Side-chain changes in a nanobody designed against a DUF779 protein

The target was a DUF779 domain-containing protein from Eubacteriales, with this sequence: MQVLAHGLVAAMLKQVRQDRLGNLLFYIGEGCCDGTAPYLYENFIVEPTAVQIGSAYGVPVYTSQRLAALHTGKTLILTVITSVGDRFSIESDHGLQLVLLPQPRKDDI

Its binding site comprised a helix near the N-terminus, neighbouring strands and a loop near the C-terminus. The starting binder was a nanobody of 115 residues: QVQLVESGGGLVQAGGSLRLSCAASGFTTLNYAVYWYRQAPGKEREWVAAIVMLRDLSEYADSVKGRFTISRDNAKNTVYLQMNSLKPEDTAVYYCYVVTYGQYWGQGTQVTVSA

Computed backbone of the complex, before any changes:
Amino acid sequence: MQVLAHGLVAAMLKQVRQDRLGNLLFYIGEGCCDGTAPYLYENFIVEPTAVQIGSAYGVPVYTSQRLAALHTGKTLILTVITSVGDRFSIESDHGLQLVLLPQPRKDDI
Amino acid sequence: QVQLVESGGGLVQAGGSLRLSCAASGFTTLNYAVYWYRQAPGKEREWVAAIVMLRDLSEYADSVKGRFTISRDNAKNTVYLQMNSLKPEDTAVYYCYVVTYGQYWGQGTQVTVSA
Repeated sequence: MQVLAHGLVAAMLKQVRQDRLGNLLFYIGEGCCDGTAPYLYENFIVEPTAVQIGSAYGVPVYTSQRLAALHTGKTLILTVITSVGDRFSIESDHGLQLVLLPQPRKDDI
Repeated sequence: QVQLVESGGGLVQAGGSLRLSCAASGFTTLNYAVYWYRQAPGKEREWVAAIVMLRDLSEYADSVKGRFTISRDNAKNTVYLQMNSLKPEDTAVYYCYVVTYGQYWGQGTQVTVSA
């Protein structure tokens, strides 16, 4: 499992850093219907079996052993949209929401 | 039914300016982000700029910072890319790309910058 962060994630992190000074991390958890859900946490202690799958703009990215194994060889794009609700993720305080999407394909128009 | 319509492309001399538009329709909310990508002949599609609707969040690729400005008109569901100080290496097809819980691409608009 590989995650690449879109440039809007860098911009979002700059806004978060205006009022969050602790250690940030991304966590890719279980989503609806066998999907994934990205979260941004501050000063969060991951479970001992968590796998670091990379970093985004200097912020470490973790997921579970299960999801890392299930998505072996896949690349997902981490980006940001406007939020409509509270998701217990730090970017929600800025009216934003993290999403994970398949990598855009050249002929996917 | 979702539709994306790009416009504003054309032929311009180096140092000139163009303004691209991406008009989105068929979305029920403004909970999405809009990206501009470009693809030059024989090259891979590359990201140029992006903006989140309804929030003050935007970002640019390093190659266009200071020359390009992305903006939005939420009332018209339209995103603009103001391209100033154009260079021949900016010659490409420019694509509008909308992200929500799905992905949507426009057909592209050609920008040609002559020396």

Numbering runs sequentially along each chain and follows no antibody scheme. All structures and binding effects described here were computed, and none was measured. Each mutant was made from the best design so far and compared with it, and its changes were carried forward only where stated.

1. Y35D replaced a CDR1 tyrosine that lay against target H6, L8 and T79 and hydrogen-bonded to T79. Predicted affinity increased, and the change was kept. The aspartate gave up those contacts for a hydrogen bond to target H6, suggesting that a short, acidic acceptor suited this histidine better than a bulky ring did.

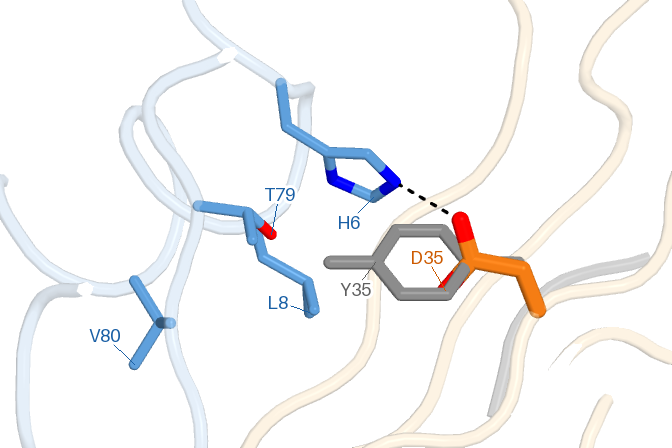
Y35D beside target H6, L8, T79 and V80, with the old side chain gray, the new one orange and target residues blue. Throughout, dashed lines are the polar contacts of just the one model drawn; the text goes by what most predictions agree on, which may be fewer bonds.

2. D35Y+S58A changed the aspartate bonded to target H6 and a CDR2 serine that grazed target L8 and A11. The mutant ranked far lower. Y35 recovered its original contacts, so touching more of the target was not enough. The result agreed with mutant 1, although S58A may have contributed.

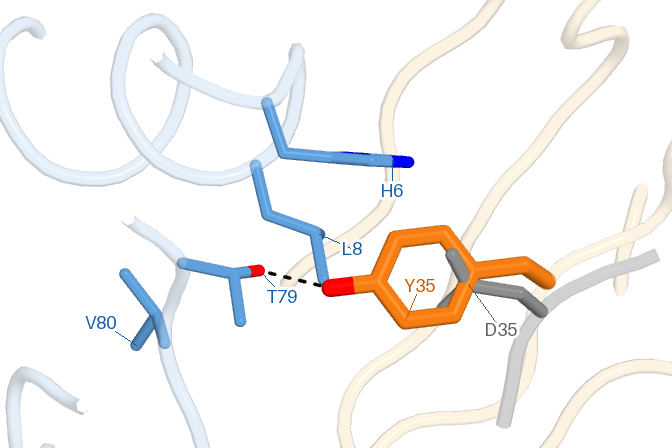
D35Y with target H6, L8, T79 and V80.

3. V99I+Y101V altered CDR3, where the valine rested on target L101 and the tyrosine hydrogen-bonded to target Q97. Predicted affinity stayed about the same, and neither change was kept. The longer I99 reached target P104 as well as L101, while V101 made no lasting contact. Gains and losses may have cancelled, or neither may have mattered much.

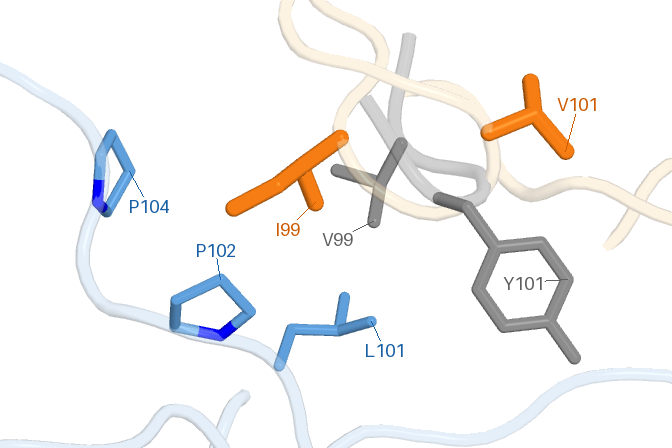
V99I+Y101V near target L101, P102 and P104, with the old binder laid onto the new pose.

4. M53F+S58P changed two CDR2 residues: M53, whose backbone hydrogen-bonded to target T82, and S58, at the fringe of target L8 and A11. The pair was predicted to destabilize the complex greatly, and the binder could not be placed reliably. Proline restricts the backbone and phenylalanine is less adaptable than methionine, so either might have distorted CDR2.

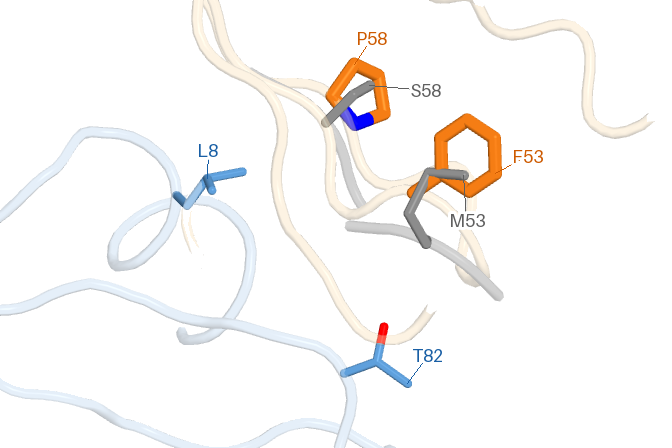
M53F+S58P with target L8 and T82.

5. In L57R+E59V, the original CDR2 leucine sat among target L8, A11, M12, Q15, V80 and L96, and the glutamate lay against target G7. Predicted affinity decreased sharply, with no dependable binding geometry. Burying a charged arginine in this mostly hydrophobic pocket would probably be costly, but the pair did not separate that cost from the loss of E59.

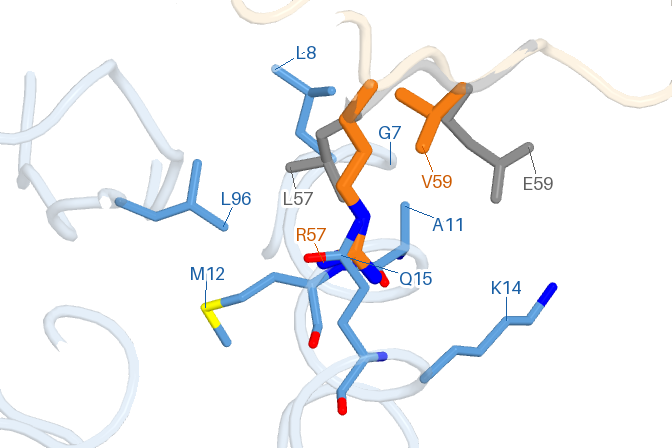
L57R+E59V laid onto the earlier design's pose, near target G7, L8, M12, K14 and L96.

6. S58Y+V99P replaced the serine that skimmed target L8 and A11 and the valine that touched target L101. This mutant ranked higher and became the best design so far, with D35 retained. Y58 remained peripheral, while P99 kept the contact with target L101 and binder T100 joined it. Binder E59 gained a salt bridge to target K14, although binder K65 also approached that like charge. Proline may have steadied CDR3, or tyrosine may have adjusted CDR2; neither could be credited alone.

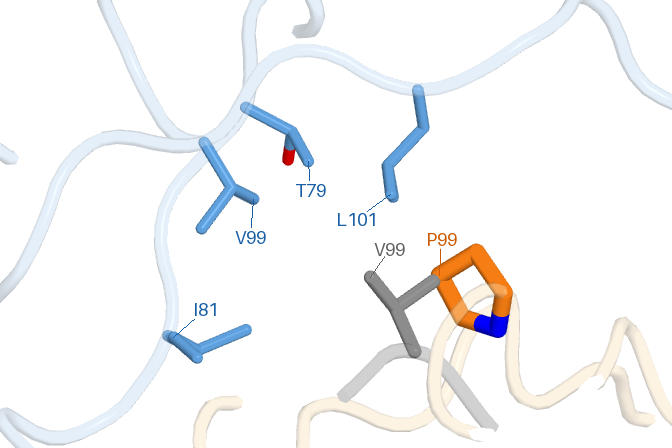
Binder V99P with target T79, I81, V99 and L101.

7. Y32A+D35S shortened two CDR1 residues, a tyrosine in slight contact with target I81 and the aspartate bonded to target H6. A large decrease in predicted affinity followed. S35 still hydrogen-bonded to the histidine, but A32 had no steady partner and binder T100 lost target L101. The aspartate's charge, or the tyrosine's support of the loop, may have mattered beyond the hydrogen bond itself.

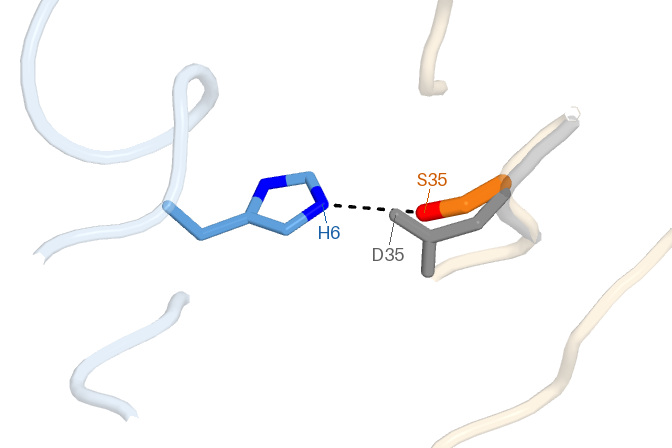
D35S beside target H6.

8. E59V alone replaced the glutamate that lay against target G7 and paired with target K14. It was predicted to destabilize the complex severely, leaving the binder's position uncertain. Valine is short, branched and uncharged, so it probably could not serve the helix surface beside the lysine. This change could also have sufficed to cause the loss in mutant 5.

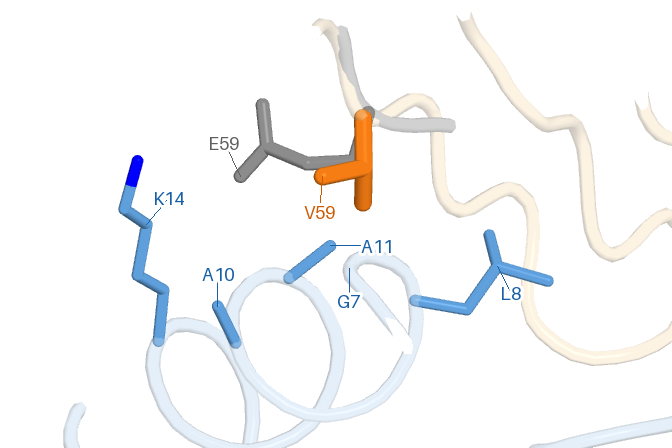
E59V laid onto the earlier design's pose, with target G7, L8, A10, A11 and K14.

9. L30K+Y97F changed a CDR1 leucine that brushed target T82 and a CDR3 tyrosine resting on target P104. The pair was predicted to stabilize the complex, and both changes joined the best design so far. K30 and F97 touched the same residues as their predecessors, so the contacts did not explain the gain. Packing against the proline evidently did not require the tyrosine hydroxyl.

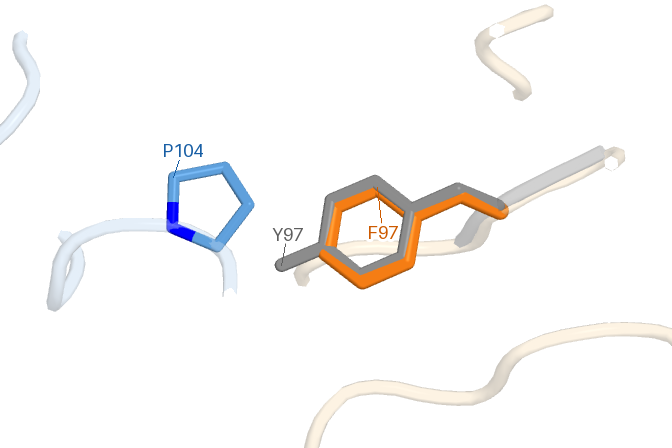
Y97F beside target P104.

10. A33S added a hydroxyl to a CDR1 alanine that lightly touched target L8, V80 and I81. The mutant ranked about level and was not kept. S33 hydrogen-bonded to the backbone of target V80, a bond that may only have repaid the cost of taking the hydroxyl out of water.

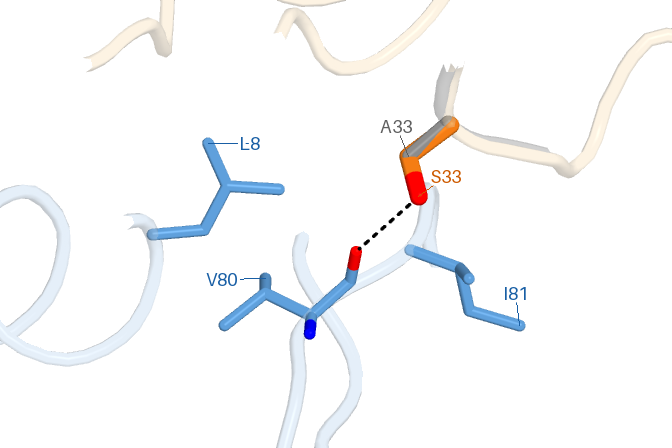
A33S with target L8, V80 and I81.

11. T28P replaced a CDR1 threonine that had no persistent contact with the target. Predicted affinity was essentially unchanged, and T28 stayed. Proline found no partner either, suggesting that this position outside the interface tolerated a stiffer backbone without benefiting from it.

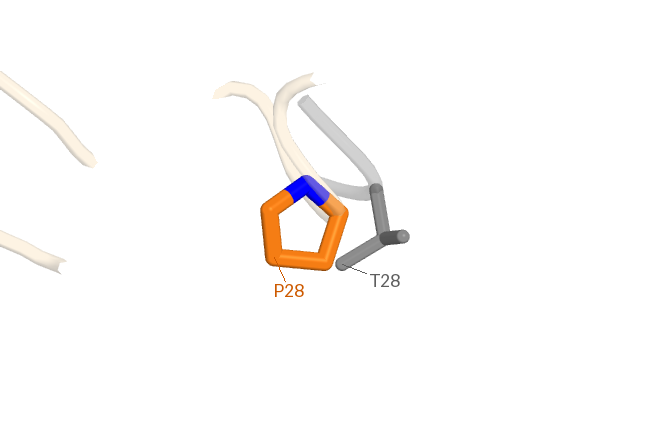
T28P, with no target residue close enough to be drawn.

12. Y32N+D35N replaced the tyrosine bordering target I81 and T82 and the aspartate bonded to target H6. The mutant ranked much lower. The N32 backbone hydrogen-bonded to target T82, but N35 only grazed target T79, and both position 35 and binder W47 lost their hydrogen bonds to target H6. Asparagine resembles aspartate without its charge, which again hinted that the charge mattered, although Y32 had also changed, as in mutant 7.

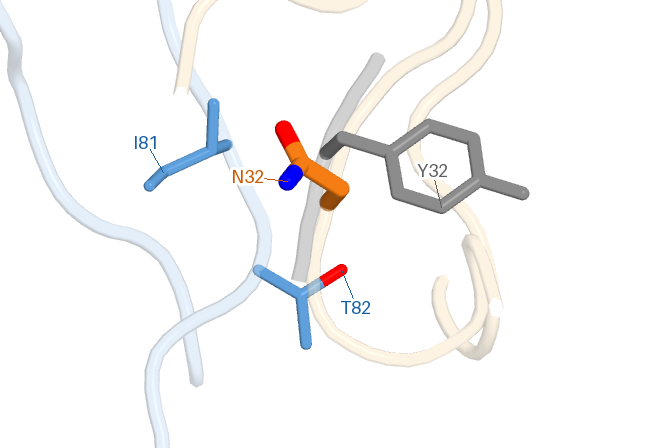
Y32N with target I81 and T82.

13. Y58S+E59D changed the tyrosine at the edge of target L8 and A11 and the glutamate that met target G7 and K14. Predicted affinity decreased greatly. S58 stayed peripheral, and D59 still touched the glycine but formed no salt bridge. Aspartate, one methylene shorter, may have lacked the reach. However, the bridge had also been absent in the starting design, which had S58 and E59, so removing the tyrosine could have contributed.

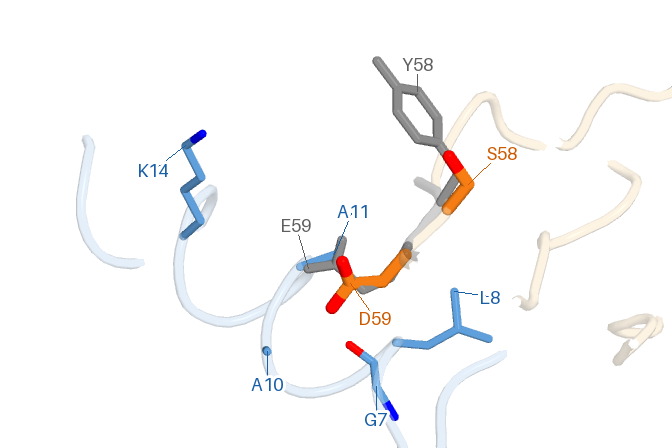
Y58S+E59D with target G7, L8, A10, A11 and K14.

14. L54T+Q103N replaced a CDR2 leucine lying on target T82 and a CDR3 glutamine that touched target P104 and hydrogen-bonded to the backbone of target P102, Q103 and R105. The mutant ranked lower. T54 gained a hydrogen bond to target T82, but N103 only brushed target P104 and D108, and binder W105 lost its contact with that proline. The shorter amide probably could not reach the loop's backbone, though the two changes were not separated.

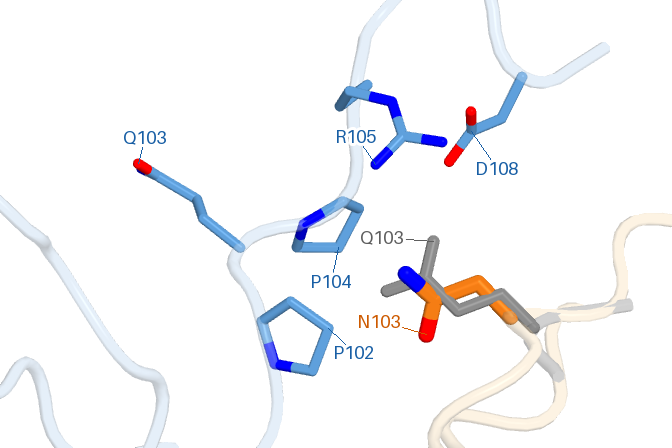
Binder Q103N with target P102, Q103, P104, R105 and D108.

15. In N31T+V52Y, the original asparagine touched target T82 and V84, and the valine fitted against target L8, I81 and T82. The changes were predicted to destabilize the complex strongly, and no trustworthy arrangement emerged. Tyrosine may have been too large for the space between helix and strand, although an effect of N31T could not be excluded.

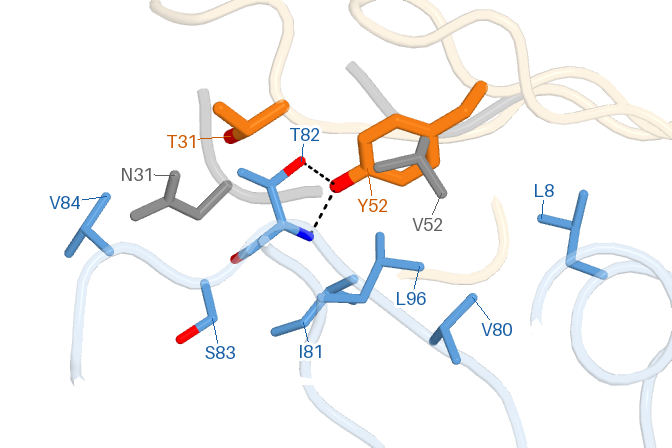
N31T+V52Y near target L8, I81, T82 and V84.

16. I51F+Q103L changed a CDR2 isoleucine in marginal contact with target L8 and the glutamine bonded to the target's C-terminal loop. Predicted affinity decreased steeply, and the modelled complex was too uncertain to assign contacts. Leucine's side chain cannot form the glutamine's hydrogen bonds, and phenylalanine might have crowded the base of CDR2; either could have been responsible.

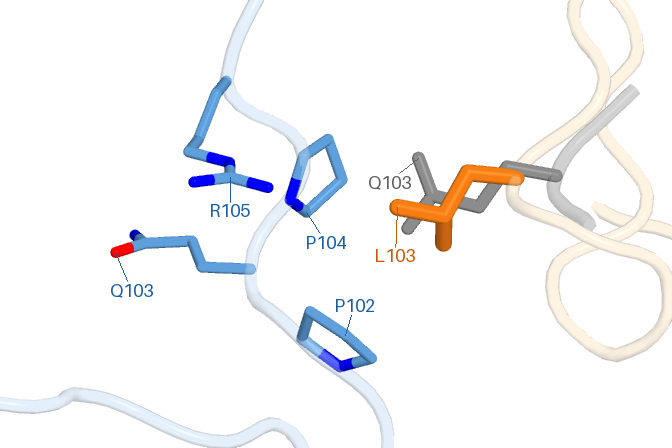
Binder Q103L with target P102, Q103, P104 and R105.

17. D35Y+V52I enlarged the aspartate bonded to target H6 and the valine set against target L8, I81 and T82. This mutant ranked far lower and had no reliable placement. Tyrosine at position 35 had already been disfavored in mutant 1, so the result did not establish whether isoleucine alone would have fitted at position 52.

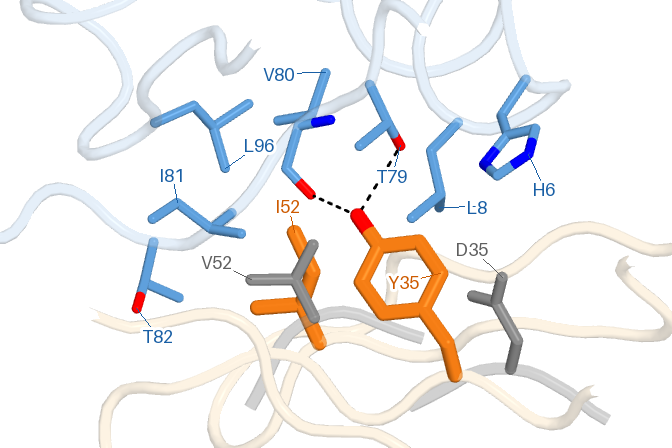
D35Y+V52I near target H6, L8, T79, I81 and T82.

18. Y58T+F97Y replaced the tyrosine skirting target L8 and A11 and the phenylalanine on target P104. The pair was predicted to destabilize the complex greatly. Both new residues kept those contacts, but binder V52 and R55 no longer rested on target T82. The loss exceeded the gain seen when F97 arrived in mutant 9, hinting that Y58 helped position CDR2, although no mutant isolated it.

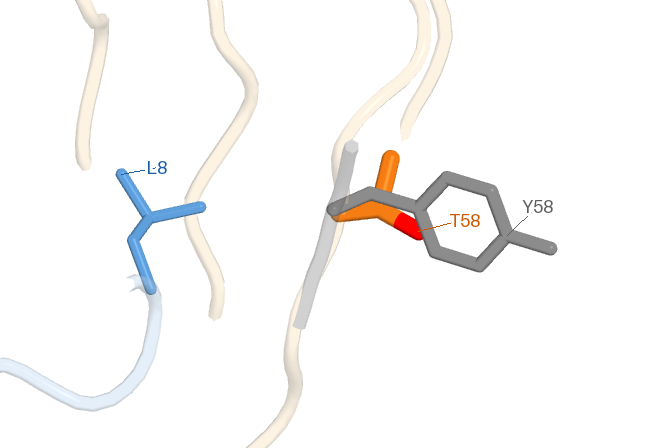
Y58T beside target L8.

19. V52Y+Q103H changed the valine that met target L8, I81 and T82 and the glutamine bonded to the backbone of target P102, Q103 and R105. Predicted affinity decreased by a wide margin, and the binding geometry was unresolved. As in mutant 15, crowding by Y52 was plausible, while histidine's rigid ring may also have been a poor substitute for the flexible amide.

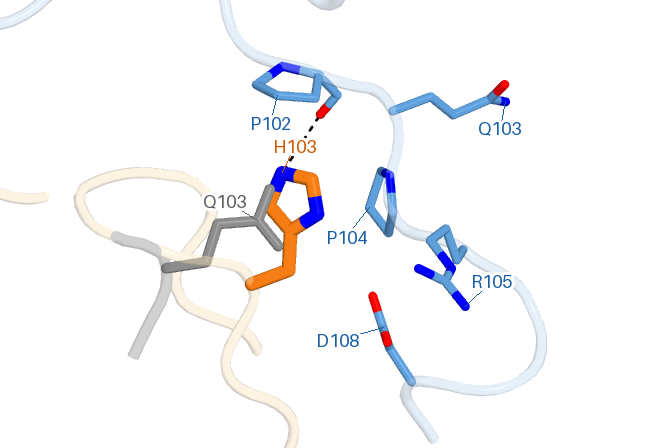
Binder Q103H with target P102, Q103, P104, R105 and D108.

The best design overall was mutant 9, which carried L30K+D35 from separate steps along with the CDR2 and CDR3 changes, making L30K+Y35D+S58Y+Y97F+V99P in full. It ranked far higher than the start, and its interface was predicted with confidence. Its sequence was: QVQLVESGGGLVQAGGSLRLSCAASGFTTKNYAVDWYRQAPGKEREWVAAIVMLRDLYEYADSVKGRFTISRDNAKNTVYLQMNSLKPEDTAVYYCFVPTYGQYWGQGTQVTVSA

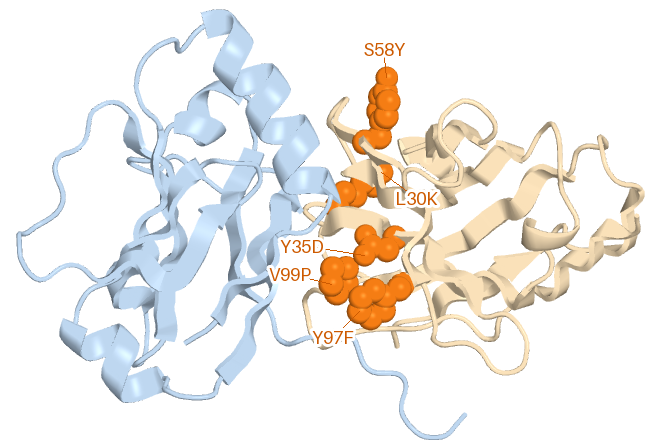
The whole final complex, with the target pale blue, the binder pale orange and side chains that differ from the start as orange spheres.

Taken together, the predictions favored a hydrophobic centre flanked by well-placed polar groups. Binder A50, V52 and L57 gathered around target L8, with L57 filling the pocket toward target M12 and L96, while binder N31, L54 and R55 covered target T82. Along the helix, the preferred designs offered two acids, D35 for target H6 and E59 for target K14, and these were the preferences supported by single changes. Toward the target's C-terminus, binder P99 and T100 met target L101, the rings of F97 and W105 met target P104, and the long amide of binder Q103 bonded to the loop's backbone. Y58 was also worth retaining, despite its slight contact.

The predictions disfavored tyrosine at binder position 35 and valine at 59. Less certainly, because the changes came in pairs, they argued against a large ring at 52, a charge at 57, small replacements for Y32 or Y58, neutral substitutes for D35, a shorter acid at 59, and replacing the glutamine at 103. An added hydrogen bond or contact did not by itself ensure higher predicted affinity.